Client: My binder covers a helix, neighbouring strands and a loop on an HTH hxlR-type domain-containing protein from Bacteroidota.

The target is: MDVTVVDPQAASVAAAIQNILTVSKRGPRLCPVRDVLDRVGDKWSLLAILHLGSAEAVRFNELRKQIDGISQRMLTVTLRSLEADGLVTRTAYAEVPPRVEYRLTALGQSLLGAVIALGNWATAHAPAIAQARQAFAG

The starting minibinder, 66 residues long, is: SREERRKKLINLLVDLYDDFMASDDDEEKEEPKKKMEELYAYAIKEGDEKLAKIVKAYLEQIEEDQ

Predicted starting complex, target first:
């Protein structure tokens, strides 16, 4: 039974990869996977999702301070993009001084799990990456 | 209702403020600033003192951030 010798885990990984790649080849209007992957390839979006996931709601200036190196313009553009994709919602309060808060939607919360998994991988393997990077430079 | 209208206008105000802050140069900033000023004038004309104070606070913010 040569067919039963196939590693089920390898076949499962191959099937998952092929499914993702097949869905991503669909036309622009039918390729939501590509749009989501564009977000996770953007560090500002990933960091915004992580910081928003650490609290129920975050004020704009607090989020800007938490994300090291982000400009006000880039955070505005980033949050606008996430809001357009339904991942973040904005609440503007009728107050003086101005108060605008951001939070993850239910959809954004489900994406947070994948972002956390990627972050955990990076944390666990940072020493190995640093070692490889040093060896390459040498 | 007036309260519903105010909520819509506050969201428009924040959109305009974001347009201002997302702009790369002074020319792009002029139109959203002008529209915010028009919104202030509208709030005064309608006697909506709460909306007027909020719009004024946002206009003051763009001066401080510049």
């Amino acid at each position: 039974m040569d067919v039963t010798v196939v590693d089920p885990q390898a076949a499962s990984v191959a099937a998952a990869i092929q499914n993702i790649l097949t869905v991503s080849k669909r036309g622009p209007r039918l390729c939501p996977v590509r749009d989501v992957l564009d977000r996770v390839g953007d560090k500002w979006s990933l960091l915004a999702i992580l910081h928003l996931g650490s609290a129920e709601a975050v004020r704009f200036n607090e989020l800007r301070k938490q994300i090291d190196g982000i400009s006000q313009r880039m955070l505005t553009v980033t949050l606008r993009s996430l809001e357009a994709d339904g991942l973040v919602t904005r609440t503007a309060y009728a107050e003086v001084p101005p108060r605008v808060e951001y939070r993850l939607t239910a959809l954004g919360q489900s994406l947070l799990g994948a972002v956390i998994a990627l972050g955990n991988w990076a944390t666990a393997h940072a020493p190995a990456i640093a070692q490889a990077r040093q060896a390459f430079a040498g | 209702s007036r309260e519903e209208r105010r909520k819509k206008l506050i969201n428009l105000l924040v959109d305009l403020y974001d347009d201002f802050m997302a702009s790369d140069d002074d020319e792009e900033k002029e139109e959203p600033k002008k529209k915010m000023e028009e919104l202030y004038a509208y709030a005064i004309k309608e006697g909506d003192e709460k909306l007027a104070k909020i719009v004024k606070a946002y206009l003051e913010q763009i001066e401080e951030d510049q």

Consultant: That surface offers arginines to the binder's first helix and a largely nonpolar loop to its third. All structures and binding changes here are computed, not measured.

Client: Binder Val14 rests against target Arg90 and Val100. Is V14L a gain or a loss for binding, in your view?

Consultant: A large predicted loss. No reliable bound arrangement emerges, perhaps because leucine needs too much room.

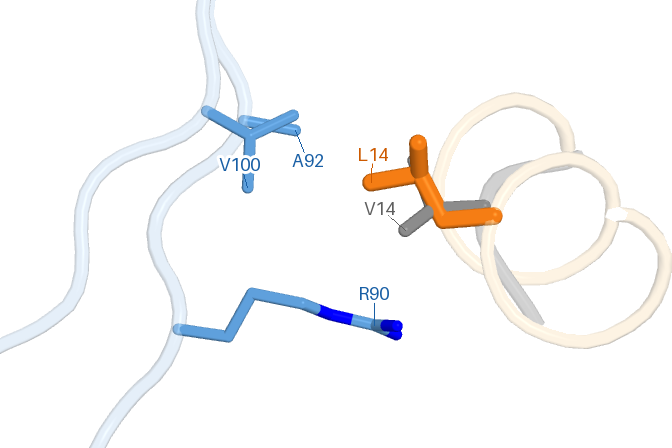
V14L beside target Arg90, Ala92 and Val100, with the old side chain gray, the new orange and target residues blue. Dashes in these pictures mark polar contacts in a single prediction; the discussion ignores those that don't recur across predictions.

Client: Binder Asp15 has a salt bridge to target Arg90 and a backbone hydrogen bond to Arg80. Does D15Y retain, exceed or fall short of the baseline's binding?

Consultant: It is predicted to fall far short, with no convincing placement. Losing the charge that pairs with Arg90 may be responsible.

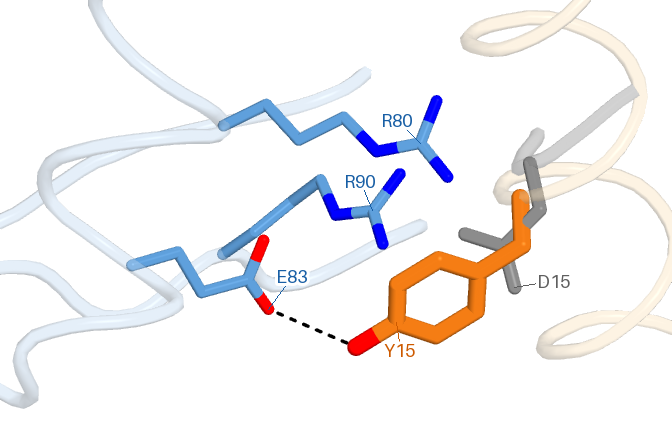
D15Y near target Arg80, Glu83 and Arg90.

Client: Back at Val14, against target Arg90 and Val100, does V14A improve, impair or maintain binding?

Consultant: It improves predicted binding and becomes the baseline. Alanine only grazes target Arg90 and Ala92, and binder Asn11 loses a hydrogen bond to Arg90. A smaller residue probably lets the helix settle more comfortably.

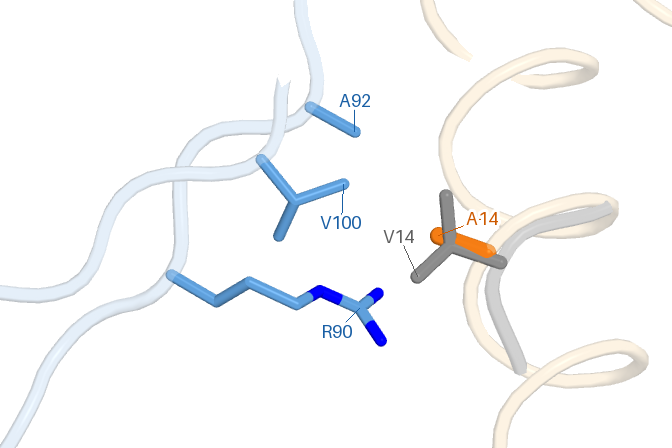
V14A beside target Arg90, Ala92 and Val100.

Client: Binder Ile10 lies against target Ala92 and Ala94. Is I10V a gain or a loss?

Consultant: A predicted gain, so it joins the baseline. Valine touches the same alanines, and binder Met21 now reaches target Thr76. Less bulk may again help the fit.

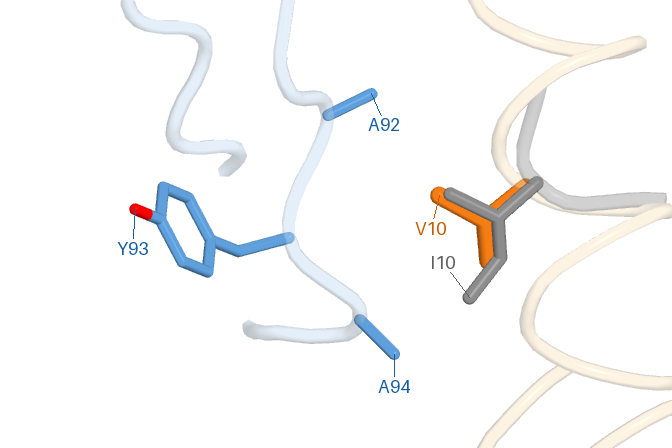
I10V beside target Ala92, Tyr93 and Ala94.

Client: Asp24, in a binder loop, leans on target Arg73 and forms a salt bridge with it. How does D24Y compare with the baseline?

Consultant: It roughly retains modelled binding and is not kept. Tyrosine scarcely meets Arg73, and binder Met21 leaves target Thr76. This salt bridge seems dispensable.

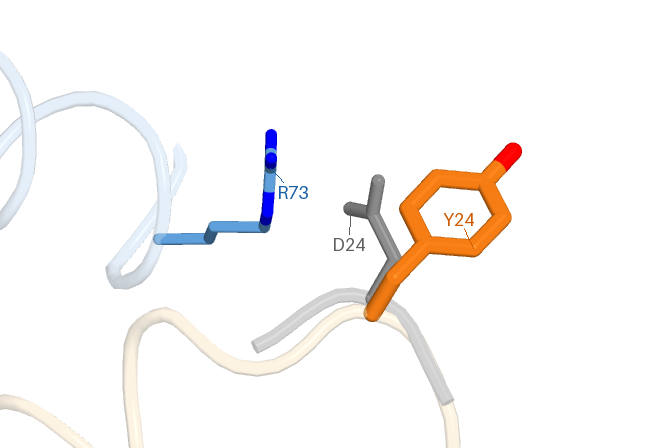
D24Y beside target Arg73.

Client: Binder Ala57 and Gln61 both touch target Pro98. What is your estimate for A57Y+Q61L?

Consultant: It is expected to impair binding, so the baseline stands. Tyr57 meets target Pro97 and Pro98, while Leu61 finds no lasting partner. Contacts appear elsewhere with target Ala94 and Val96, but extra contact need not mean better fit. Neither edit can be blamed alone.

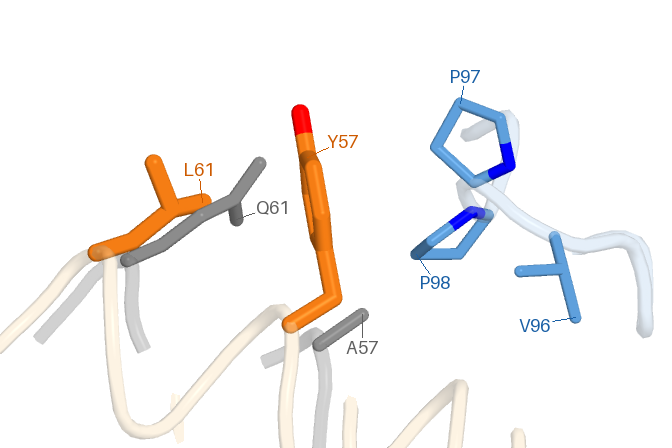
A57Y+Q61L near target Val96, Pro97 and Pro98.

Client: In the current baseline, binder Asn11 makes backbone and side-chain hydrogen bonds to target Arg90. Is N11L a gain or a loss?

Consultant: A large computed loss. Leucine only brushes target Arg90 and Ala92, and its hydrocarbon side chain cannot hydrogen-bond, which is the likely cost.

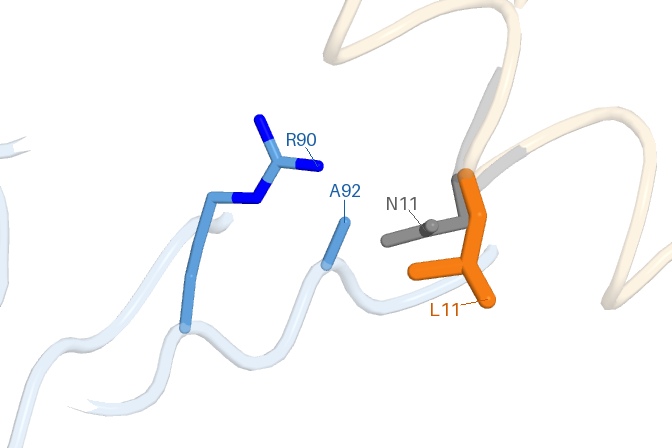
N11L beside target Arg90 and Ala92.

Client: Binder Gln61 sits against target Pro98. Does Q61M retain, exceed or fall short of the baseline's binding?

Consultant: It retains about the same predicted binding, and glutamine stays. Methionine also touches Pro98, so either long side chain apparently serves.

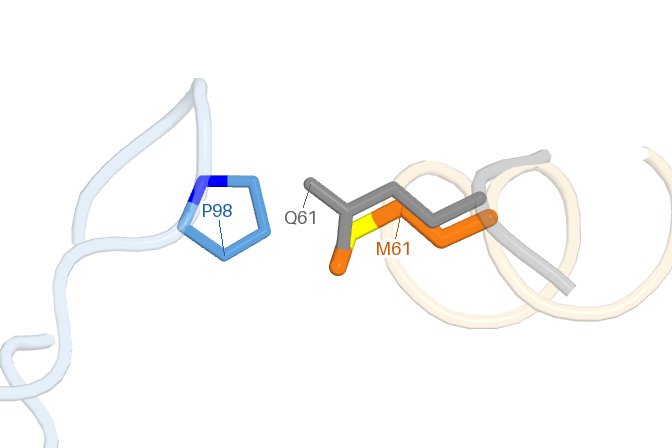
Q61M beside target Pro98.

Client: Binder Ala14 lightly touches target Arg90 and Ala92. Does A14V improve, impair or maintain binding?

Consultant: It greatly impairs modelled binding, so alanine stays. Valine presses against target Arg90, Ala92 and Val100, while binder Gln61 leaves target Pro98. Together with the leucine design, this suggests that bulk here props the surfaces apart.

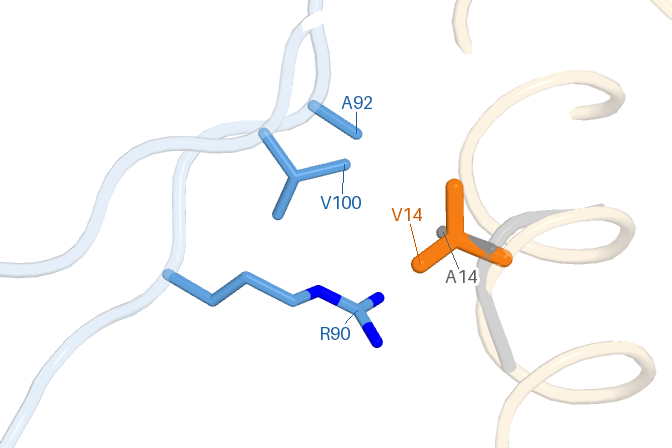
A14V beside target Arg90, Ala92 and Val100.

Client: Binder Arg6 just reaches target Ala94. Would you call R6E a gain or a loss?

Consultant: Seemingly neither: a predicted wash, and not adopted. Glutamate sits more fully against Ala94, but the sign of the charge appears unimportant here.

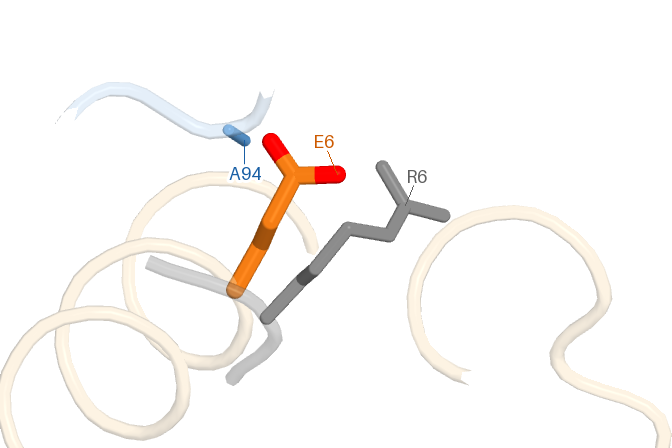
R6E beside target Ala94.

Client: Binder Tyr58 rests on target Pro98. Where does Y58K stand against the baseline?

Consultant: It falls far short in the predictions. Lysine hardly meets Pro98, and binder Ala57 and Gln61 lose that proline as neighbouring contacts rearrange. An aromatic face suits a proline ring, and flexible, charged lysine is probably a poor substitute.

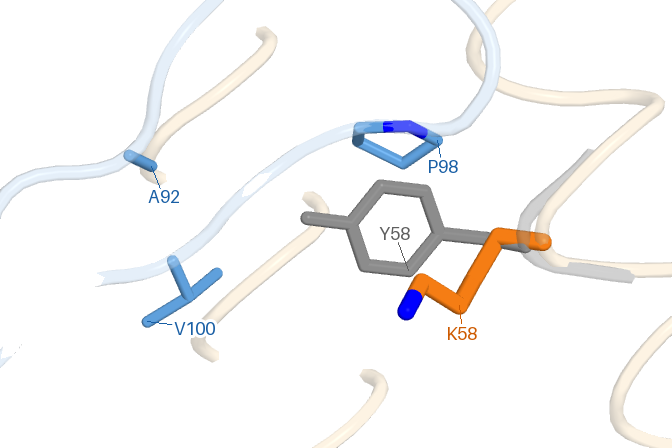
Y58K near target Ala92, Pro98 and Val100.

Client: Binder Met21 contacts target Gln72 and Thr76, while binder Lys50 skims target Ala94. What do you estimate for M21I+K50L?

Consultant: It is expected to improve binding, and both edits enter the baseline. Ile21 keeps the same partners, Leu50 still skims Ala94, and binder Gln61 loses target Pro98. These contacts do not explain the gain or show which edit supplies it.

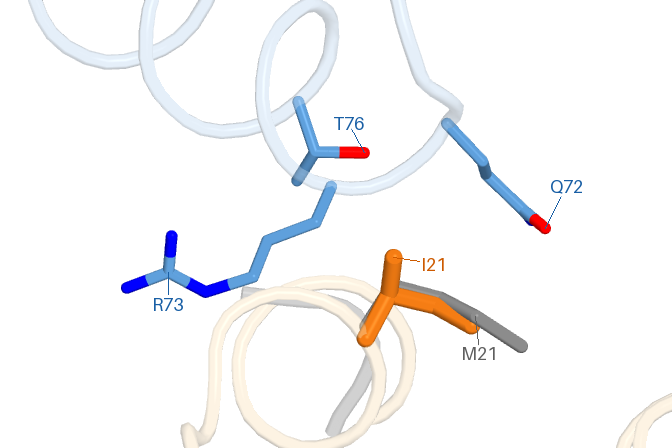
M21I beside target Gln72, Arg73 and Thr76.

Client: Binder Arg6 and Leu50 each graze target Ala94. Is R6F+L50M a gain or a loss?

Consultant: A predicted loss, so neither is kept. Phe6 lies against Ala94, and Met50 meets target Glu95, which binder Ile54 no longer touches. That exchange might be unfavorable, but the edits' effects cannot be separated.

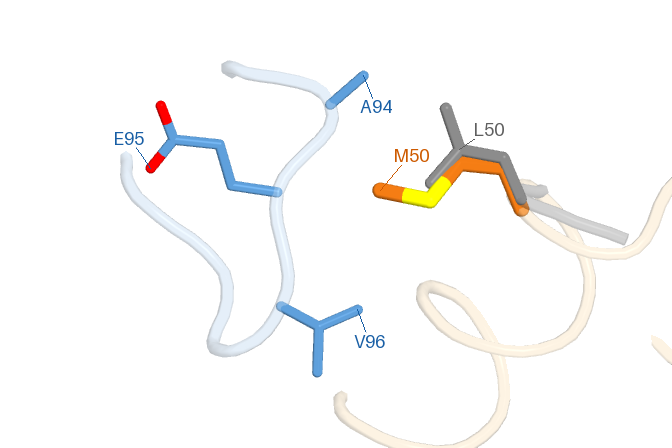
L50M near target Ala94, Glu95 and Val96.

Client: Binder Ala22 makes a backbone hydrogen bond to target Arg73. Does A22I match, exceed or trail the baseline?

Consultant: It roughly matches it in computed binding and is left out. Isoleucine keeps the bond and reaches target Thr76, Val77 and Arg80, but binder Ile21 loses Thr76. The changes may cancel.

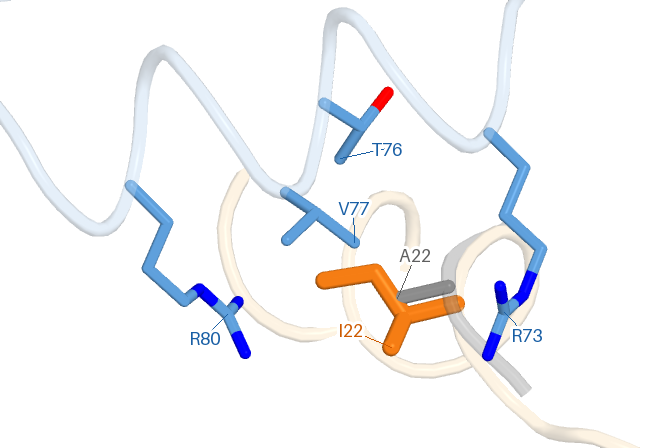
A22I beside target Arg73, Thr76, Val77 and Arg80.

Client: Binder Tyr17 hydrogen-bonds to target Gln72, which binder Asp65 only brushes. Does Y17F+D65E improve, impair or maintain binding?

Consultant: It is expected to maintain it, leaving the baseline unchanged. Both new residues make only glancing contact with Gln72, suggesting that the tyrosine's hydrogen bond is not essential.

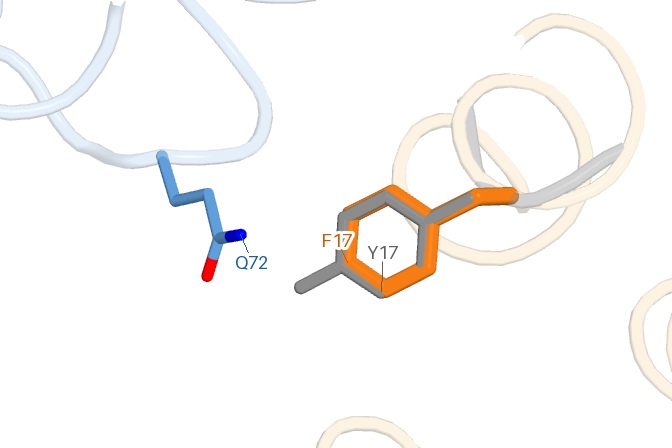
Y17F beside target Gln72.

Client: Binder Asp18 touches target Thr76, with a backbone hydrogen bond to Arg80 and a salt bridge to Arg90. Binder Leu50 skims target Ala94. Is D18N+L50Q a gain or a loss?

Consultant: A large predicted loss, with no dependable bound structure. Neutralizing a partner of Arg90 is a plausible cause, although L50Q may contribute.

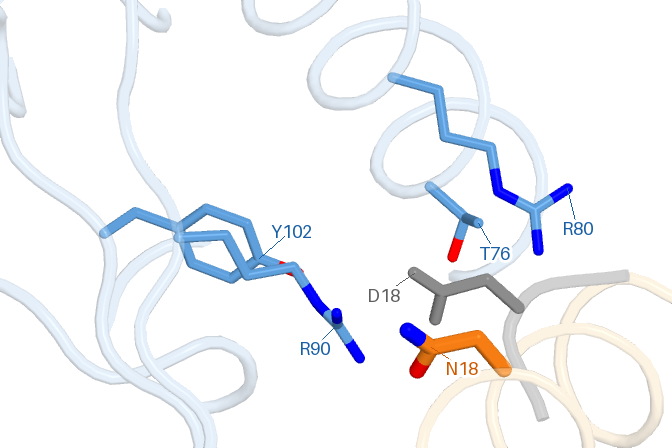
D18N near target Thr76, Arg80, Arg90 and Tyr102.

Client: Which design comes out best overall?

Consultant: The one carrying I10V+V14A+M21I+K50L. It is predicted to bind far better than the start, with a confidently modelled interface.

Its sequence is: SREERRKKLVNLLADLYDDFIASDDDEEKEEPKKKMEELYAYAIKEGDELLAKIVKAYLEQIEEDQ

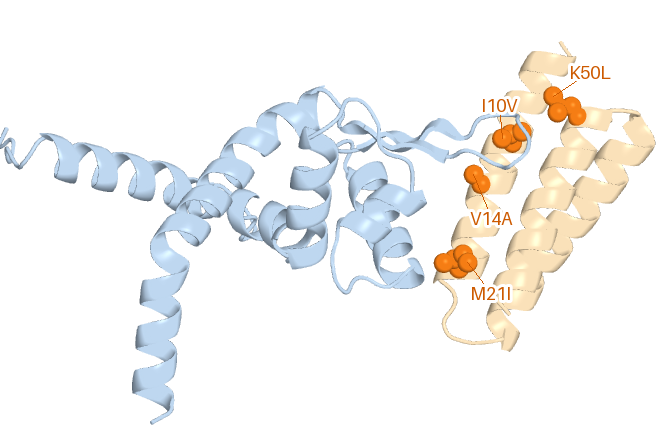
The final complex, with the target pale blue, the binder pale orange and side chains that differ from the start as orange spheres.

Client: So what does this target want from a binder?

Consultant: The predictions favor polar partners for target Arg90: asparagine at binder position 11 and aspartates at 15 and 18, though 18 changes only in a paired edit. Nearby, they favor compact side chains, valine at 10 and alanine at 14. Against the target's loop, they favor aromatic Tyr58 on target Pro98, with binder Ile54 and Ala57 alongside. Binder Ile21 and Leu50 are favored as a pair, while positions 6, 22, 24 and 61 each tolerate a replacement.

They argue against enlarging position 14, removing Arg90's partners or putting lysine at 58. Extra contacts alone are a poor guide to predicted binding on this surface.